Scientist: The target is a phage protein: MAKRKYKSDKFQVRRINREWWVLEKDLESNCYLKHEQVATKTLANNYADDYIEQYYMNLYIQEQLKKPETV
The starting binder is an antibody Fv: VH: EVQLQESGAELMKPGASVKISCKATGYIEADLAIEWIKQRPGHSLEWIGEIKIFTGKTYYNEKVKGKVTFTADASSNTAYMQLSSLTSEDSAVYYCARDDPEGSYWGQGTTLTVSS VL: DIELTQSPATLSVTPGDSVSLSCRASQSVDEELHWYQQKSHESPRLLIKYATDLISGIPSRFSGSGSGTDFTLSINSVETEDFGVYFCQQDESDPVTFGGGTKLDIK

Modelled complex:
């Protein structure tokens, strides 16, 4: 079974009412919300890693856009 | 706030059938499922199964096959559990529960007493 | 079925003591292990979800640890309101199962 590649609390894989879910942490409420129902735990772990990767890439890009241009 | 309200206590004779209700109020999600749990005095909690309110899809613990039937009324957000052919082994408190990522919410329990 | 074995069956403590309650699964449940408190004549109350996640409104003296098969609920400095029975529950695998409980008594 594929393991989680990233240890981030932004996306989590949990079983709720016998279904596998990717959950997303809402930063305003600090609560997890159902993001995507996934057929298997393995697939859910892969999706969560992809969502984590996208999230941190976007944060990095936003931080770079705030920096003054280097001459 | 999420709440689950169960029907009142029942005193039944052996061989009868009983139907226990569980009404959900507060936030109602599209994939709402109601779980049922049995607690006999001096015994562990026993998961009976679940029903998804809006699809009617059910799952039963193998141990209760033939004893239990779940139904739902989606218009009232109410789940029902019917117990058939009652025996003293069915005397217990029956809880309904719902689960979400941040919590687990339980009804107040329905006490069923089966006496000869 | 995944069997959850809780120990000890009963634990008697003085308020102010720190305690650990054990839950052992017959096969791995990863982090899908949850802890409940049940007081006399009440419904179970969720304390810890996913082995370690403290539920909103639960005192910080409660904590959970473990993964896989061995899990611990810890109470740092027990208070009189903590008296009751504690259950672990897994939902990693069908059917959902509960441990037999640990009764926490005030000495």
């Amino acid at each position: 079974m594929a393991k989680r590649k990233y240890k981030s609390d932004k996306f989590q894989v949990r079983r709720i009412n016998r279904e596998w879910w990717v959950l997303e942490k809402d930063l305003e409420s600090n609560c997890y919300l159902k993001h995507e129902q996934v057929a298997t735990k393995t697939l859910a772990n892969n999706y969560a890693d992809d969502y984590i990767e996208q999230y941190y890439m976007n944060l990095y890009i936003q931080e770079q856009l705030k920096k003054p241009e280097t001459v | 706030e999420v709440q689950l309200q169960e029907s009142g206590a029942e005193l039944m004779k052996p061989g009868a059938s009983v139907k226990i209700s569980c009404k959900a109020t507060g936030y109602i999600e599209a994939d709402l499922a109601i779980e049922w749990i049995k607690q006999r005095p001096g015994h562990s909690l026993e998961w009976i199964g679940e029903i998804k309110i809006f699809t009617g899809k059910t799952y039963y613990n193998e141990k209760v096959k033939g004893k239990v039937t779940f139904t739902a009324d989606a218009s009232s957000n109410t789940a029902y559990m019917q117990l058939s052919s009652l025996t003293s082994e069915d005397s217990a408190v029956y809880y309904c529960a719902r689960d979400d990522p941040e919590g687990s919410y339980w009804g107040q329990g329905t006490t069923l007493t089966v006496s000869s | 079925d995944i069997e959850l074995t809780q120990s000890p069956a009963t634990l008697s403590v003085t308020p102010g003591d720190s305690v650990s309650l054990s839950c052992r699964a017959s096969q791995s449940v990863d982090e899908e292990l949850h802890w409940y408190q049940q007081k006399s004549h009440e419904s179970p109350r969720l304390l810890i979800k996913y082995a370690t996640d403290l539920i909103s409104g639960i005192p910080s003296r409660f904590s959970g640890s473990g993964s896989g098969t061995d899990f611990t609920l810890s109470i740092n400095s027990v208070e009189t309101e903590d008296f009751g029975v504690y259950f672990c529950q897994q939902d990693e695998s069908d059917p959902v199962t509960f441990g037999g409980g640990t009764k926490l008594d005030i000495k």
What does the site look like?

Colleague: It is mostly strand and loop, rich in positive charge. The target's R14, R15, R18, K34 and K41 meet acidic antibody residues, while I16, L23, W20 and Y32 offer nonpolar surface. Antibody residues carry HC or LC, numbered sequentially along each chain; unprefixed residues are the target's. All structures and outcomes here are computed, not measured. Each design builds on the best so far, the template.

Scientist: How does HC E50Y + LC E32K compare with the starting template?

Colleague: It probably underperforms. In CDR-H2, HC Y50 still touches R18 but cannot keep the glutamate's salt bridge. In CDR-L1, LC K32 trades a hydrogen bond with R15's backbone for one with V13's, and the pose shifts. Losing acids beside arginines plausibly hurts, though neither substitution is isolated.

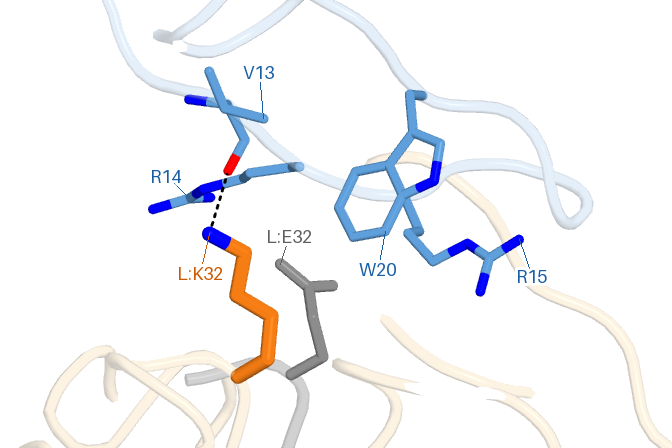
LC E32K near V13, R14, R15 and W20, with the old side chain gray, the new one orange and the target blue. Dashes in these pictures mark polar contacts in a single prediction; some don't hold up in repeat predictions, and the text doesn't count them.

Scientist: What happens to predicted affinity with HC D31G + HC D99Y?

Colleague: It falls sharply. Glycine in CDR-H1 removes the side chain that pairs with K34, and tyrosine adds bulk in CDR-H3, where HC D99 only grazes I16 and N17. No reliable pose emerges, so the new contacts are unknown.

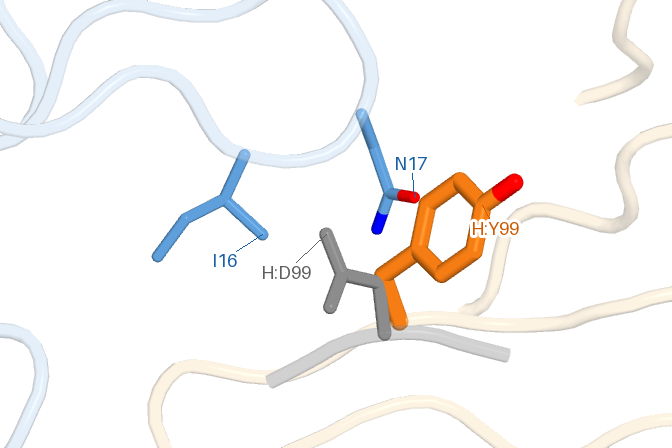
HC D99Y beside I16 and N17.

Scientist: How does LC D30M, in CDR-L1, alter the interaction?

Colleague: The modelled interaction is diminished. Methionine lies against K41 but cannot replace aspartate's salt bridge, and LC E92 loses its bridge to that lysine too. K41 seems to prefer a charged partner.

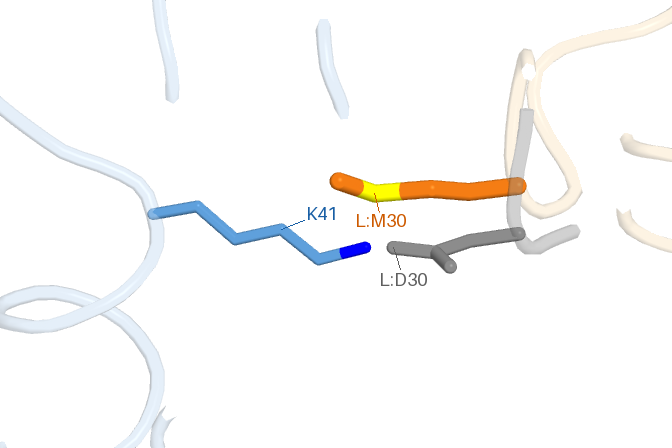
LC D30M beside K41.

Scientist: Would HC D99R + LC D91S disrupt binding?

Colleague: Yes, predicted binding is badly disrupted. Arginine brings a long, positive side chain toward a positive site, while serine replaces a CDR-L3 residue whose backbone bonds to R15. Without a trustworthy pose the cause is uncertain, although both designs that enlarge HC D99 fare very poorly.

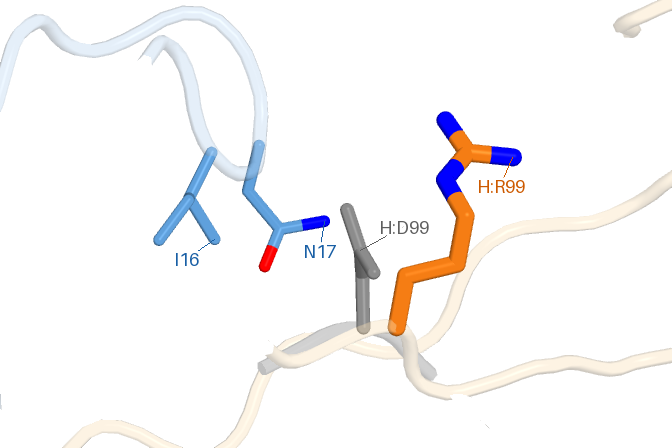
HC D99R laid onto the template's pose, near I16 and N17.

Scientist: How does LC D91Y measure up?

Colleague: It probably matches the template, which stays. Tyrosine keeps the backbone bond to R15, leans against R15 and I16, and bonds to R18's backbone. However, LC E32 lets go of R15 and HC E35 loses its bond to N17, so gains and losses may cancel.

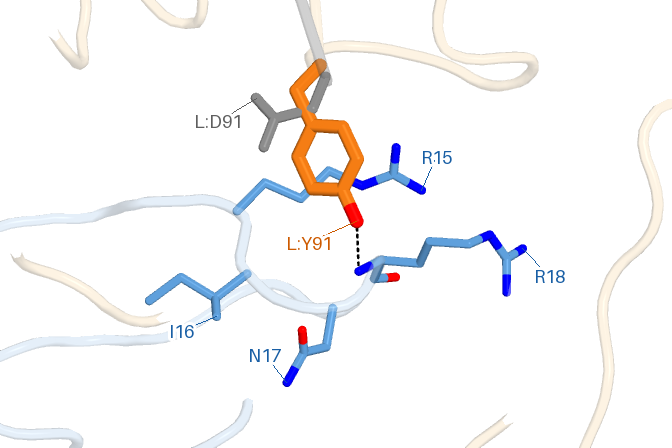
LC D91Y with R15, I16, N17 and R18.

Scientist: What does HC E102N + LC E92Y do to predicted affinity?

Colleague: It rises, and this becomes the template. In CDR-H3, HC N102 keeps glutamate's contacts with C31 and Y32, including the bond to Y32's backbone. In CDR-L3, LC Y92 gives up the K41 salt bridge but retains the backbone bond to R15 and the contact with W20. HC E50 also gains a bond to N17. An aromatic ring may suit W20, and a backbone bond needs no charge, but neither substitution can be credited alone.

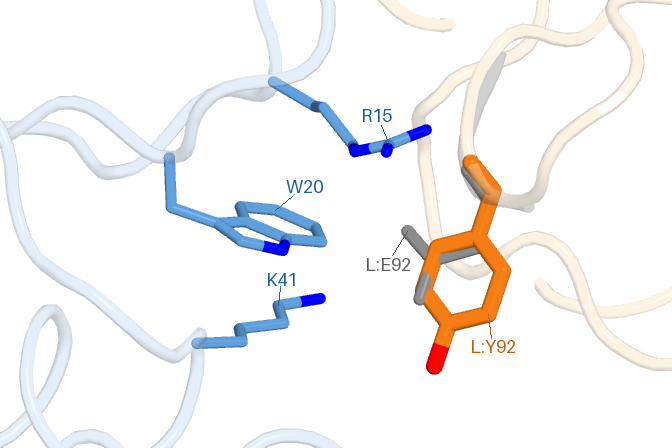
LC E92Y near R15, W20 and K41.

Scientist: How does LC Y50R, in CDR-L2, affect the interaction?

Colleague: It is predicted to weaken. Like tyrosine, arginine rests against R14, and it adds a bond to V13's backbone, but it puts like charges together, a likely cost. Elsewhere, HC E50 and HC K52 lose their bonds to N17, though HC K52 pairs with E19.

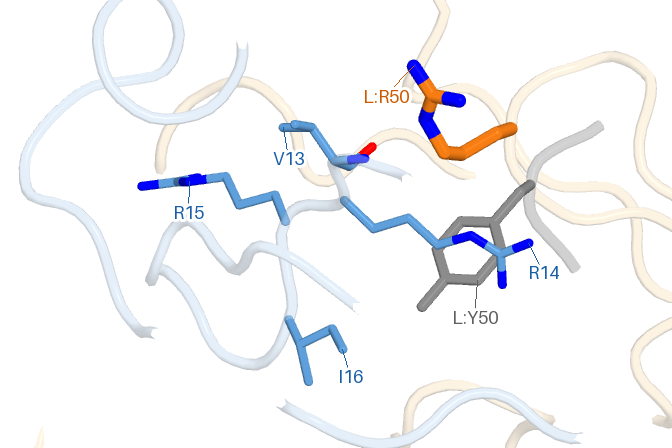
LC Y50R with V13, R14, R15 and I16.

Scientist: Would HC E35R + HC E50P disturb binding?

Colleague: Yes, modelled binding suffers severely. Both glutamates hydrogen-bond to N17 in the template, and HC E50 also pairs with R18. Arginine reverses one charge, while proline removes the other and may distort the strand. Those are inferences, since no dependable pose is found.

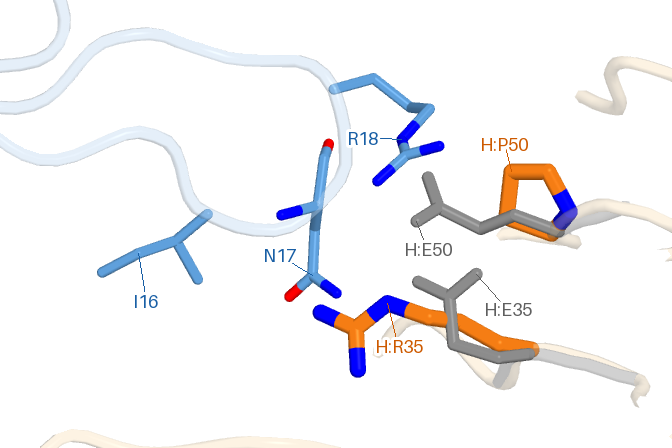
HC E50P and HC E35R laid onto the template's pose, near I16, N17 and R18.

Scientist: How does HC K52Y + HC P101L fare against the template?

Colleague: It probably underperforms by a wide margin. In CDR-H2, HC Y52 keeps lysine's bond to N17's backbone. In CDR-H3, HC L101 still meets I16, L23 and Y32 but loses proline's contact with K34, while HC N102 slips off C31. Proline's rigid ring may shape this loop, but the contacts hardly explain so large a drop, and either substitution could contribute.

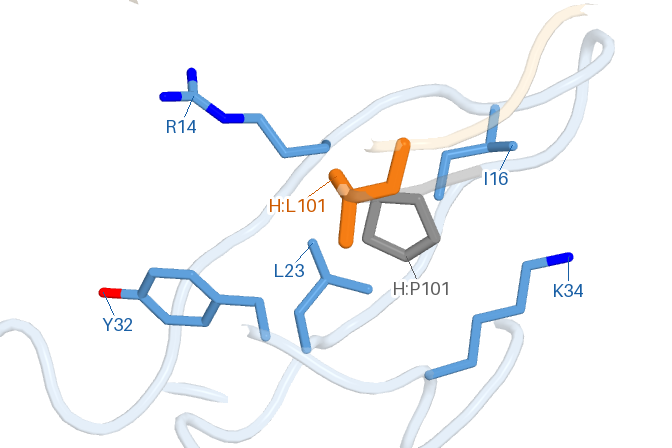
HC P101L among R14, I16, L23, Y32 and K34.

Scientist: Which way does predicted affinity move with HC N102H?

Colleague: It falls. Histidine preserves the contacts with C31 and Y32 and the bond to Y32's backbone, yet neighboring HC P101 loses Y32, and HC E50 loses its bond to N17. The ring may fit less comfortably than a small amide.

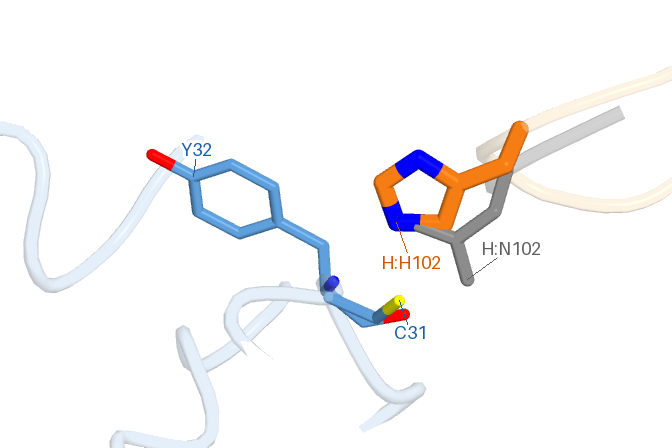
HC N102H beside C31 and Y32.

Scientist: How does LC S93V, in CDR-L3, change the interaction?

Colleague: It leaves the predicted interaction about the same, so the template keeps serine. Both side chains merely brush R15, which probably makes their polarity unimportant.

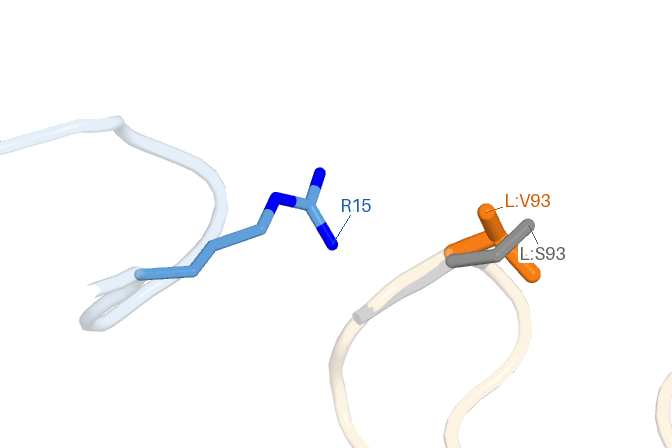
LC S93V near R15.

Scientist: Would HC I53V, in CDR-H2, disrupt binding?

Colleague: No, predicted binding looks undisturbed, and the template stands. Neither residue makes lasting contact with the target. HC D31 sits less snugly against K34, at no apparent cost.

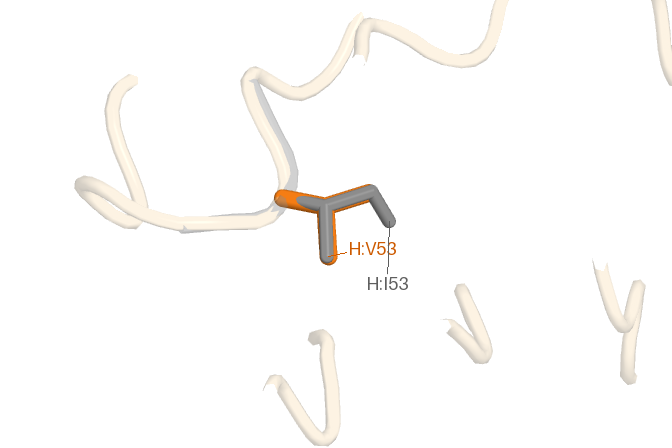
HC I53V, with no target residue close enough to be drawn.

Scientist: How does HC D31F + LC Y92Q compare?

Colleague: It probably falls short of the template. HC F31 settles against W21, giving up aspartate's salt bridge with K34. LC Q92 keeps the backbone bond to R15 and still touches W20, but without an aromatic ring. Either loss could matter.

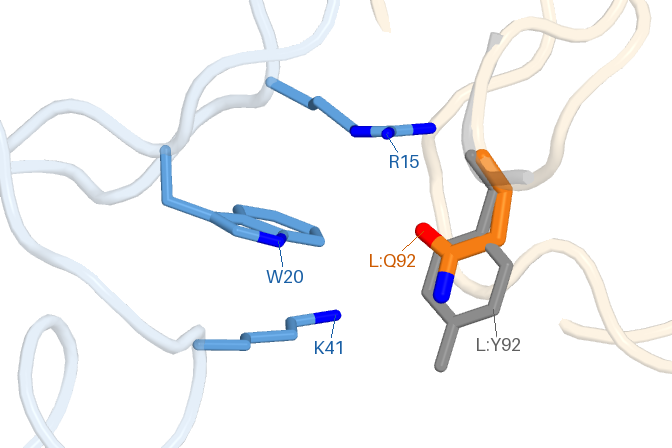
LC Y92Q with R15, W20 and K41.

Scientist: What is the change in predicted affinity with LC D91N?

Colleague: It rises, making this the template. Asparagine keeps the bond from its own backbone to R15 and adds one to R15's backbone. An amide can donate a hydrogen bond where charged aspartate cannot, which may explain the gain. It comes even though HC E35, HC E50 and HC K52 lose their bonds to N17.

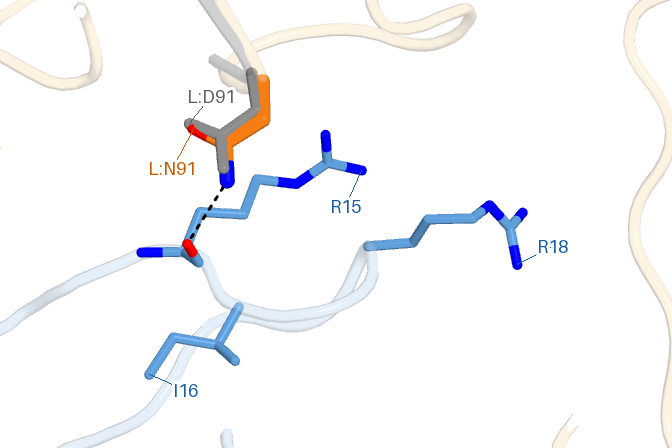
LC D91N with R15, I16 and R18.

Scientist: What does HC D31L + HC P101A do to the interaction?

Colleague: The computed interaction is diminished. HC L31 exchanges the K34 salt bridge for contact with W21, as phenylalanine does. The smaller HC A101 keeps L23 and Y32 but no longer reaches I16 or K34. Both losses plausibly contribute.

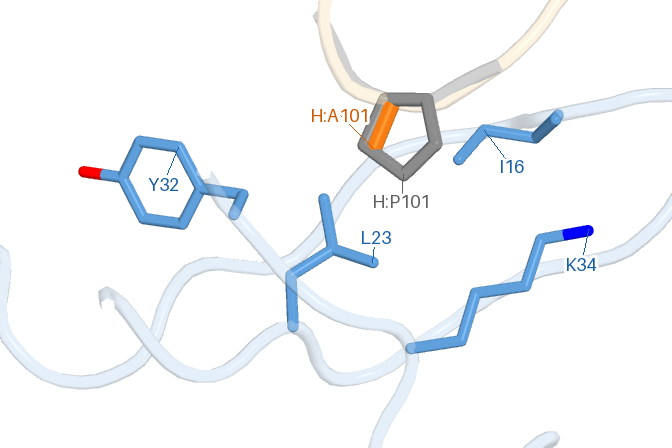
HC P101A among I16, L23, Y32 and K34.

Scientist: Which design is best overall?

Colleague: The one carrying HC E102N + LC D91N + LC E92Y. It has a confidently modelled interface and is predicted to bind far better than the start.
Its sequence is: VH: EVQLQESGAELMKPGASVKISCKATGYIEADLAIEWIKQRPGHSLEWIGEIKIFTGKTYYNEKVKGKVTFTADASSNTAYMQLSSLTSEDSAVYYCARDDPNGSYWGQGTTLTVSS VL: DIELTQSPATLSVTPGDSVSLSCRASQSVDEELHWYQQKSHESPRLLIKYATDLISGIPSRFSGSGSGTDFTLSINSVETEDFGVYFCQQNYSDPVTFGGGTKLDIK

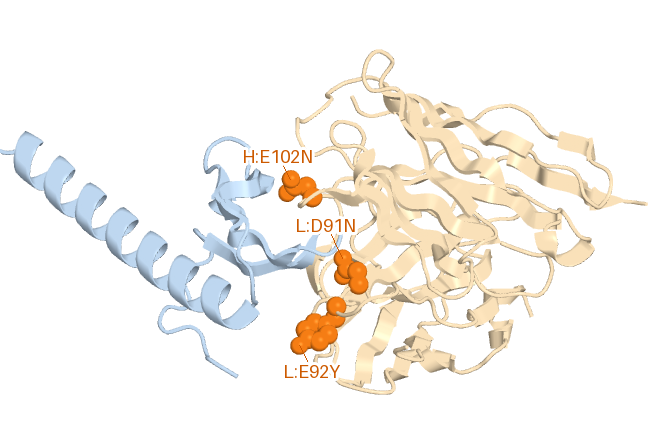
The final complex, with the target pale blue, the binder pale orange and the side chains that differ from the start as orange spheres.

Scientist: So what does this target want from a binder?

Colleague: The predictions favor acids facing its positive side chains: LC D30 at K41, HC D31 at K34, LC D53 at R14, LC D94 at R15 and R18, and HC E50 beside R18. Only LC D30 is tested alone, and LC D53 and LC D94 are never varied.

Where the partner is target backbone, they favor small neutral amides: LC N91 at R15 and, less certainly, HC N102 at Y32. They also favor keeping LC Y92 against W20, LC Y50 against R14, and HC P101 against I16, L23, Y32 and K34. Conservative swaps at LC S93 and HC I53 make little difference.

They argue against adding positive charge near the arginines, trading the salt bridges of LC D30 or HC D31 for nonpolar contact, and putting histidine at HC 102. Enlarging HC D99 or replacing HC P101 also looks risky, though that evidence comes only from paired substitutions.